# Point mutations in a minibinder against Pacificimonas phosphoglycolate phosphatase

The target is phosphoglycolate phosphatase from Pacificimonas, and the binder is an 85-residue helical minibinder.

Target sequence: MPETPRPSVCFDLDGTLVDTAPDLAAAMNAVLDHFGRPHVETDRVRDMVGHGARRTIEKGLALTGGGSERMLDEGVPVFLDHYARNICVGSRPWPGVEAALDALAEDALLSVCTNKPAALARDLIQALGWAPRFAAILGADSLDVKKPDPRHLTETIVGAGGDPRRAVYVGDSSVDSRAAAAARIPFILFRPGYLDCPAEELETAAVIDRFDELRPALHVAAPSIWSTSGAPT

Starting binder sequence: SNVDELEPIFRHLFRQMRQQPDNDPEEIEAGEREFERILNDPDLTDEEKARELERLFRRMRRLLRRYQRRRRRRLRRRRRRRRRR

The two are predicted to dock like this:
Amino acid sequence: MPETPRPSVCFDLDGTLVDTAPDLAAAMNAVLDHFGRPHVETDRVRDMVGHGARRTIEKGLALTGGGSERMLDEGVPVFLDHYARNICVGSRPWPGVEAALDALAEDALLSVCTNKPAALARDLIQALGWAPRFAAILGADSLDVKKPDPRHLTETIVGAGGDPRRAVYVGDSSVDSRAAAAARIPFILFRPGYLDCPAEELETAAVIDRFDELRPALHVAAPSIWSTSGAPT
Amino acid sequence: SNVDELEPIFRHLFRQMRQQPDNDPEEIEAGEREFERILNDPDLTDEEKARELERLFRRMRRLLRRYQRRRRRRLRRRRRRRRRR
Repeated sequence: MPETPRPSVCFDLDGTLVDTAPDLAAAMNAVLDHFGRPHVETDRVRDMVGHGARRTIEKGLALTGGGSERMLDEGVPVFLDHYARNICVGSRPWPGVEAALDALAEDALLSVCTNKPAALARDLIQALGWAPRFAAILGADSLDVKKPDPRHLTETIVGAGGDPRRAVYVGDSSVDSRAAAAARIPFILFRPGYLDCPAEELETAAVIDRFDELRPALHVAAPSIWSTSGAPT
Repeated sequence: SNVDELEPIFRHLFRQMRQQPDNDPEEIEAGEREFERILNDPDLTDEEKARELERLFRRMRRLLRRYQRRRRRRLRRRRRRRRRR
């Protein structure tokens, strides 16, 4: 009898596993300092993240007097350099994430699929001491495509040694939902993250507000993959 | 222990169903009453409870999928109206 492959749980990073907004805001404010602009509050930056540094800077410049392509070209290196030097100053895991990852490690292959540049994602994960937790980490530049393209998600799962047909994706935004839907992978929304539209507009298999809800949510989202032990036939 | 594993799954499932904009509260309430009845039935063994709860779980999950399909239909109609405008 062949063994059933281990299920996969794949995660977004920013706004799903880690509240990275404080350090992203510091990097945005370094760009604003470079251009002599007023700073933005971290809570405003939470509304700007998830689509990459250039888009985040574009929004920050628009809020503080307007921007140009030349300012974006100049600002992106400033943002990335500041962020690389300050990768985990204010960033903290969301409550319950570490316990949830530890509990899942017995049962599942864990991986990260993020639109953060791969080197920065690895640096953050290393700073948190999380490198052993994940069998694969694919960033924005790991492939010729990225989320919402489903290949970003399916290649991450395959790279971790998993089967995309036995996987669940956990994320916090419409980009995550679209990638999962296109890949035909059940999507769990972490609602407290950096949500870019009303949660009810997203295609989701389950929604969690806390990470201690993740295990029950896996059973709801993917019951053919995540069954209770000893379930009657 | 099988029943113990199912209880938090059901509580999460009912919460998900209530969060759907196109839910039917009477269907959800009926499911919740049936869940409580099975869970608290003194005449059922844990094995019997688990079996009945698995049947209820499949039924309630079908309702959740139906609510989600209603939501998707509504979203597609909104997209068509926006394109016409």

The site lies near the target's C-terminus. Helical residues Pro216, Ala217 and Val220 form a nonpolar surface with the strand from Ala206 to Ile208, bordered by Glu213. The site also includes an acidic stretch (Glu200, Glu201, Glu203) and a loop carrying Pro223, Thr228 and Ser229. The binder engages it through helices 1 and 3. All structures and binding effects are computed, not measured.

## 1. R71N

Within the binder, the R71N change leaves predicted affinity about the same. Binder Arg71, in helix 3, rests against target Glu200 and hydrogen bonds to its backbone. Asparagine keeps the bond without the packing, which suggests that the long side chain adds little. The starting design remains the running best.

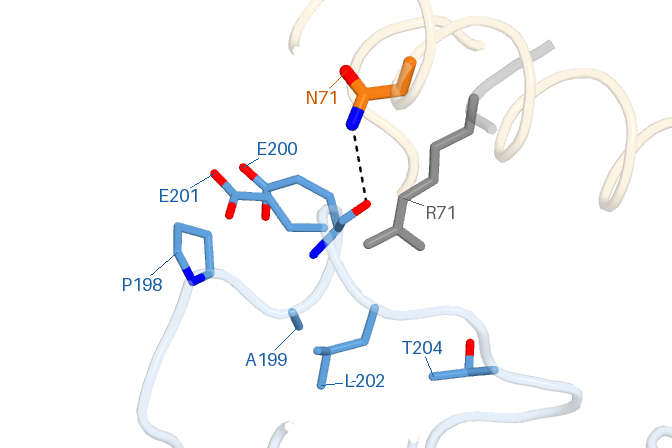
R71N near target Glu200 and its neighbours, with the old side chain in gray, the new in orange and target residues in blue. Throughout, dashed lines are the polar contacts of just the one model drawn; the description keeps to bonds found in a majority of the models.

## 2. L13T

In this design, L13T is predicted to render the binder far less sticky toward the target. Binder Leu13, in helix 1, makes a hydrophobic contact with target Val220. The smaller, more polar threonine may be unable to replace it, but the mutant yields no reliable bound structure in which to check. Leucine is kept.

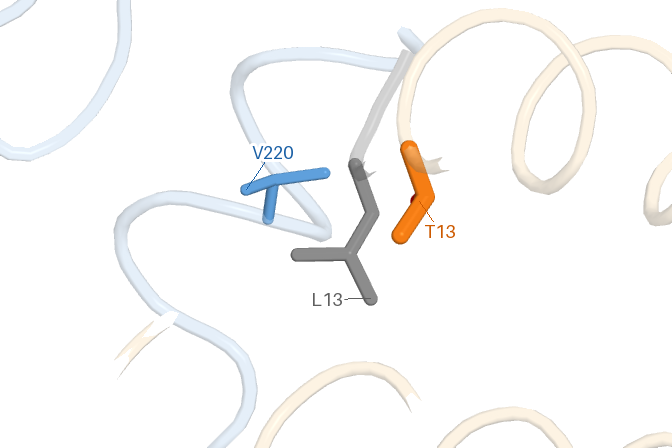
L13T shown with target Val220.

## 3. R78D

With R78D, the modelled interaction is essentially undisturbed. Neither arginine nor aspartate at this helix 3 position contacts the target consistently in these structures, which probably explains why the charge reversal is tolerated. The mutation is not carried forward.

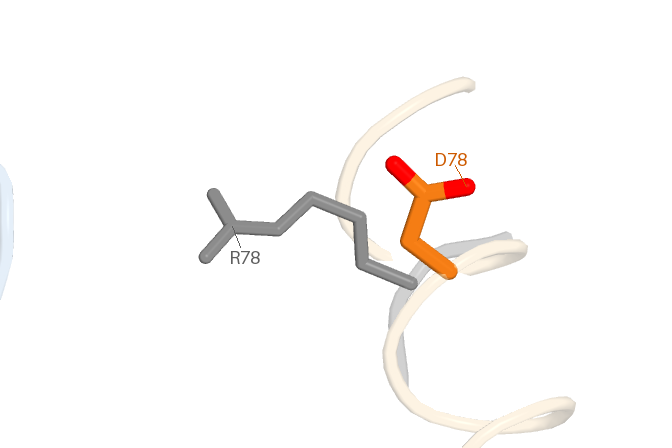
R78D, with the previous binder superimposed on the new pose and no target residue near enough to draw.

## 4. H12F

Following H12F, the binder is predicted to bind the target far more strongly. Binder His12, in helix 1, lies against target Pro216, Ala217 and Val220. Phenylalanine preserves these contacts and also reaches Ala206, Ile208 and Glu213, spanning the target's helix and strand. A slightly larger ring without polar atoms appears to suit this mostly hydrophobic surface. This design becomes the running best.

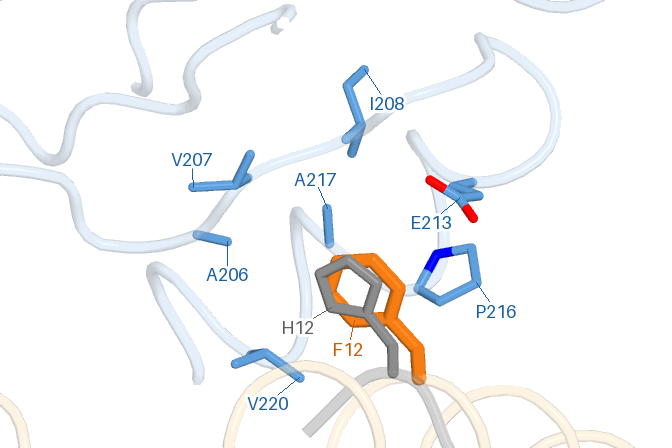
H12F among target Ala206, Ile208, Glu213, Pro216, Ala217 and Val220.

## 5. L13F

In terms of predicted binding, L13F is a large step backward from the running best. The new ring still touches target Val220, but in helix 3, binder Phe57 loses contact with that valine and binder Arg61 loses its hydrogen bond to the target Ala221 backbone. The added bulk may crowd these neighbours away. Leucine stays.

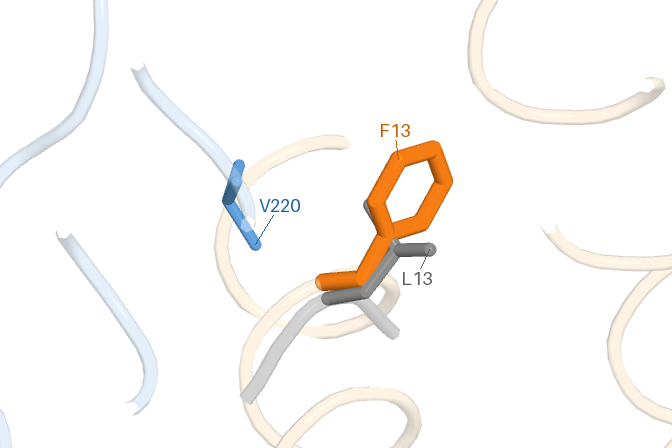
L13F beside target Val220.

## 6. E54S

With E54S, the complex is expected to stay about as stable as before. In the running best, binder Glu54 of helix 3 hydrogen bonds to target Thr228, whereas the shorter serine makes no lasting contact. That bond seems to contribute little, perhaps because water can satisfy the same groups. The running best is unchanged.

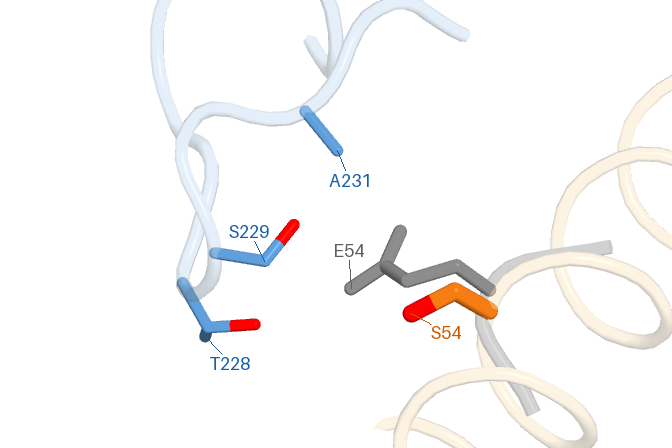
E54S near target Thr228, Ser229 and Ala231.

## 7. R51Y

Within the binder, the R51Y change does not appreciably alter computed affinity. Position 51, in helix 3, has no persistent partner on the target with either side chain, so the aromatic ring apparently finds no useful surface to cover. Arginine is retained.

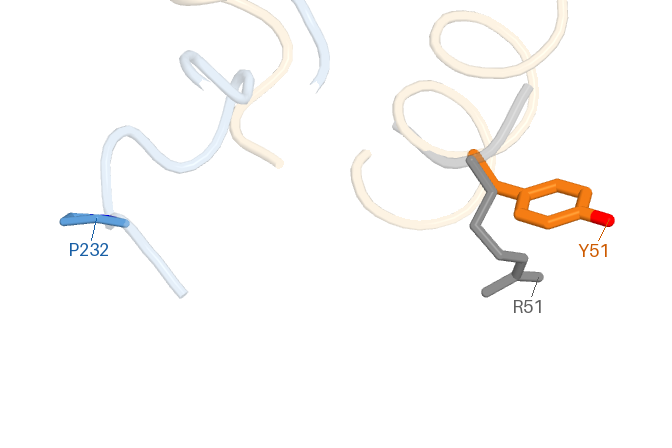
R51Y shown with target Pro232.

## 8. F12W

F12W renders the modelled binder much less sticky toward the target. Tryptophan still covers target Glu213, Pro216, Ala217 and Val220 and adds a hydrogen bond to Glu213, but it no longer meets Ala206 or Ile208. Nearby, binder Arg15 loses its salt bridge to Glu213, and binder Gln16 loses both its contact with Ala206 and its hydrogen bond to the Val207 backbone.

The larger ring probably keeps helix 1 from settling against the target strand, and a new salt bridge from binder Arg79 to target Glu201 does not compensate. Phenylalanine is kept.

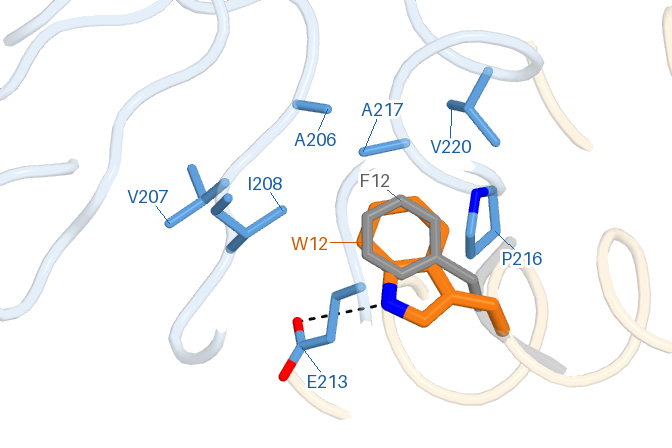
F12W with target Ala206, Ile208, Glu213, Pro216, Ala217 and Val220.

## 9. F12D

Due to F12D, the predicted interaction is severely undermined. Aspartate touches target Pro216, Ala217 and Val220 but gives up Ala206, Ile208 and Glu213, although binder Arg15 gains a hydrogen bond to the target Val207 backbone. Besides covering less surface, a carboxylate is probably costly to bury among nonpolar residues and near a glutamate. Phe12 stays in the running best.

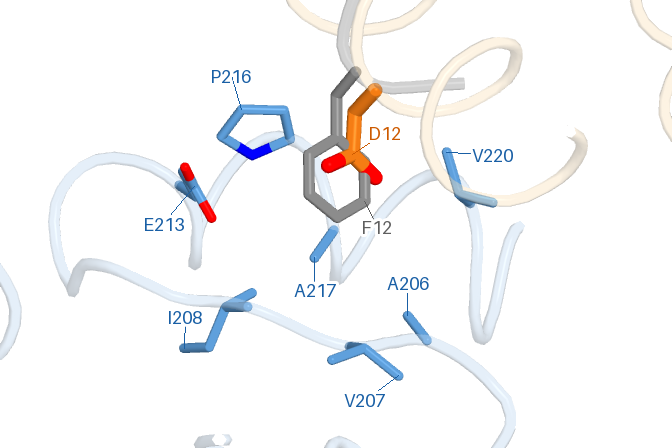
F12D facing target Ala206, Ile208, Glu213, Pro216, Ala217 and Val220.

## 10. R70L

Following R70L, the binder is expected to bind about as strongly as before. Neither residue at this helix 3 position engages the target steadily, so the added hydrophobicity presumably goes unused. The mutation is set aside.

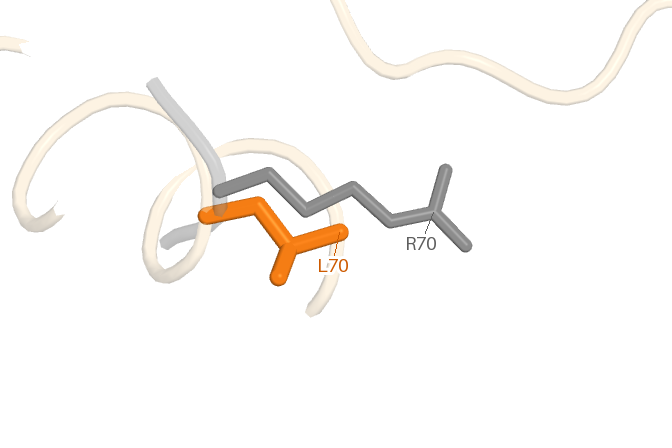
R70L, with no target residue close enough to show.

## 11. L13W

In terms of computed binding, L13W falls far behind the running best. Tryptophan maintains contact with target Val220, but binder Phe57 parts from that residue, and binder Arg61 loses its hydrogen bonds to the Val220 and Ala221 backbone. As with phenylalanine, crowding is a plausible cause. New contacts elsewhere, including a salt bridge from binder Arg82 to target Glu201, do not offset the loss. Leucine is retained.

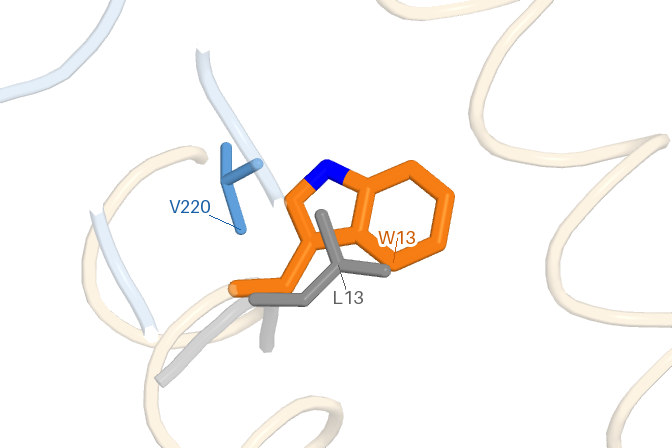
L13W next to target Val220.

## 12. E54R

After E54R, the predicted complex holds together much as before. Arginine exchanges the glutamate's hydrogen bond to target Thr228 for one to the Ser229 backbone, and it leans on Ala231. Elsewhere, binder Gln16 gains packing against target Val207, and binder Arg78 forms a salt bridge with target Glu201. Together with E54S, this suggests that position 54 is permissive in both size and charge. The running best stands.

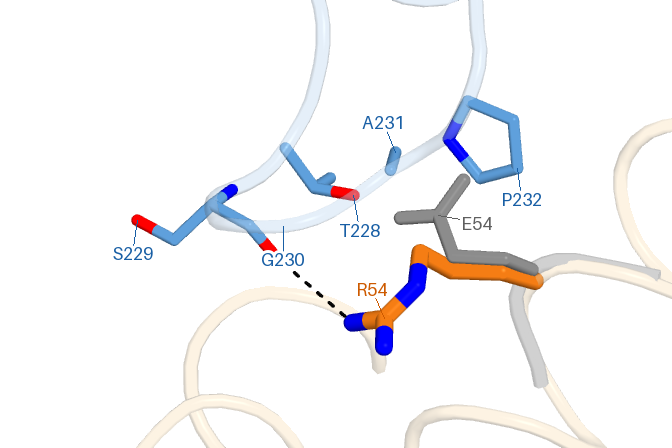
E54R alongside the target segment from Thr228 to Pro232.

## 13. L13Q

Within the binder, the L13Q change sharply decreases predicted affinity. Glutamine still reaches target Val220, yet binder Phe57 again loses that valine, and binder Arg61 loses its bonds to the Val220 and Ala221 backbone. Gains elsewhere, such as binder Arg78 pairing with target Glu201, do not rescue the design.

Glutamine is close to leucine in size, so bulk alone cannot explain the results at this position. Leucine's shape and nonpolar character both seem necessary for the arrangement around Val220, and it is kept.

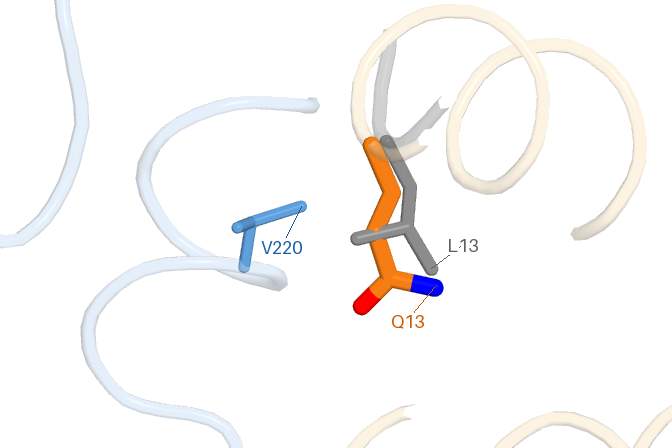
L13Q adjacent to target Val220.

## 14. R61Q

R61Q is predicted to leave the binder about as sticky toward the target as before. Like arginine, glutamine at this helix 3 position hydrogen bonds to the target Val220 backbone and sits against Pro223, but it lacks the bond to Ala221. That bond and the positive charge therefore appear dispensable. The mutation is not adopted.

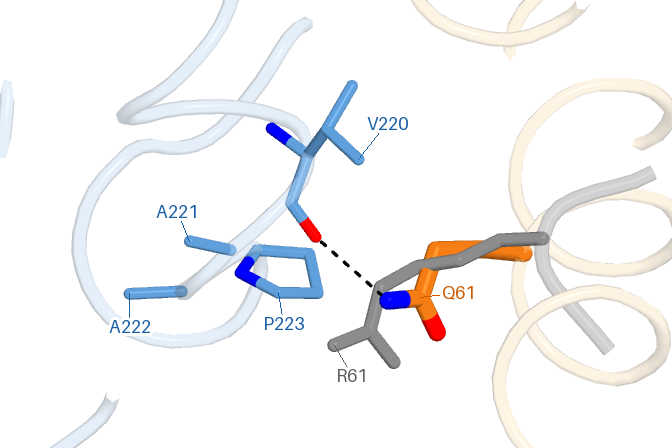
R61Q near target Val220, Ala221, Ala222 and Pro223.

## 15. R70I

With R70I, the computed interaction is largely undisturbed. Isoleucine, like arginine and leucine, forms no regular target contact here. Neighbouring binder Arg71 loses a hydrogen bond to the target Ala199 backbone at no evident cost. The running best does not change.

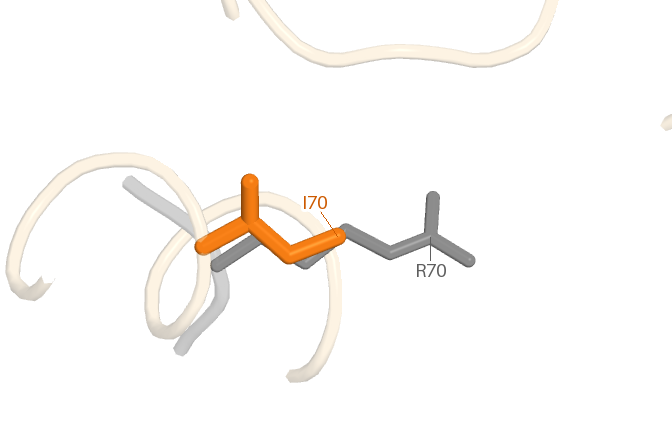
R70I, with no target residue within drawing range.

## 16. R61H

Following R61H, the binder is predicted to bind the target more strongly. Histidine keeps the hydrogen bond to the target Val220 backbone and the contact with Pro223, drops the bond to Ala221, and newly packs against Val220. Glutamine lacks this packing and gives no gain, so the ring's fit is the likely benefit. The salt bridge between binder Arg78 and target Glu201 also appears, though it accompanies E54R without improvement. This design becomes the running best.

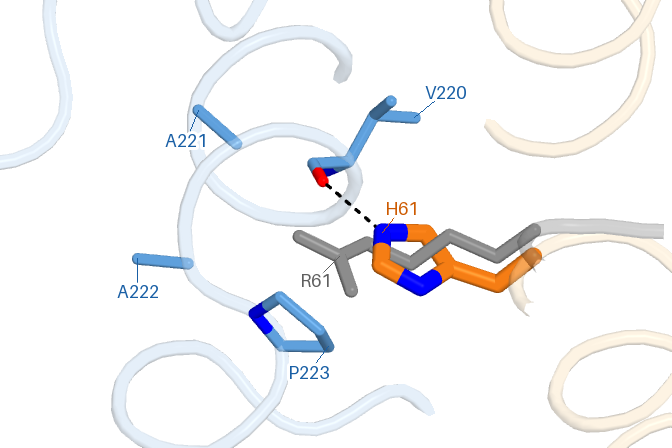
R61H beside target Val220, Ala221, Ala222 and Pro223.

## The final design and what the target favors

The best design overall carries H12F/R61H. It is predicted to bind far better than the starting design, and its interface is modelled with confidence.

Final binder sequence: SNVDELEPIFRFLFRQMRQQPDNDPEEIEAGEREFERILNDPDLTDEEKARELERLFRRMHRLLRRYQRRRRRRLRRRRRRRRRR

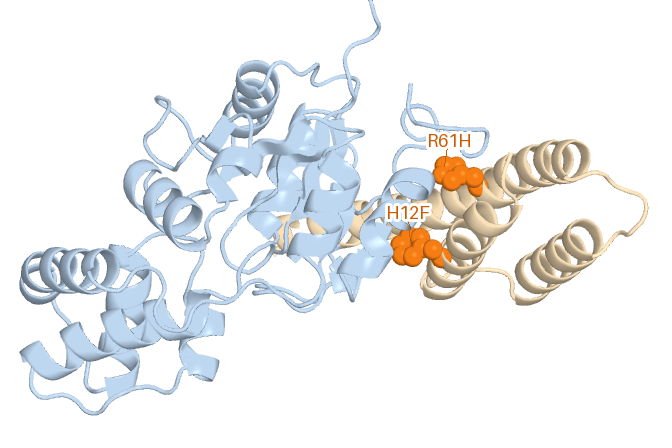
The whole final complex, with the target in pale blue, the binder in pale orange and the H12F/R61H side chains as orange spheres.

The predictions favor closely fitted packing around target Val220 and the adjoining strand. Binder position 12 does best with phenylalanine, which reaches from the target helix to Ala206 and Ile208, as histidine, tryptophan and aspartate do not. Position 13 favors leucine, apparently because it covers Val220 while letting binder Phe57 and residue 61 engage it too. Position 61 favors histidine, which combines a backbone hydrogen bond with ring packing.

Around this core, binder Arg15 pairs with target Glu213, binder Gln16 bonds to the target strand, and helix 3 arginines meet the acidic stretch, although their individual importance is not established. The mutations tried at binder positions 51, 54, 70, 71 and 78 make little predicted difference. The changes to avoid are an oversized or acidic side chain at position 12 and an aromatic or polar one at position 13, since extra peripheral salt bridges do not restore predicted binding once the core is disturbed.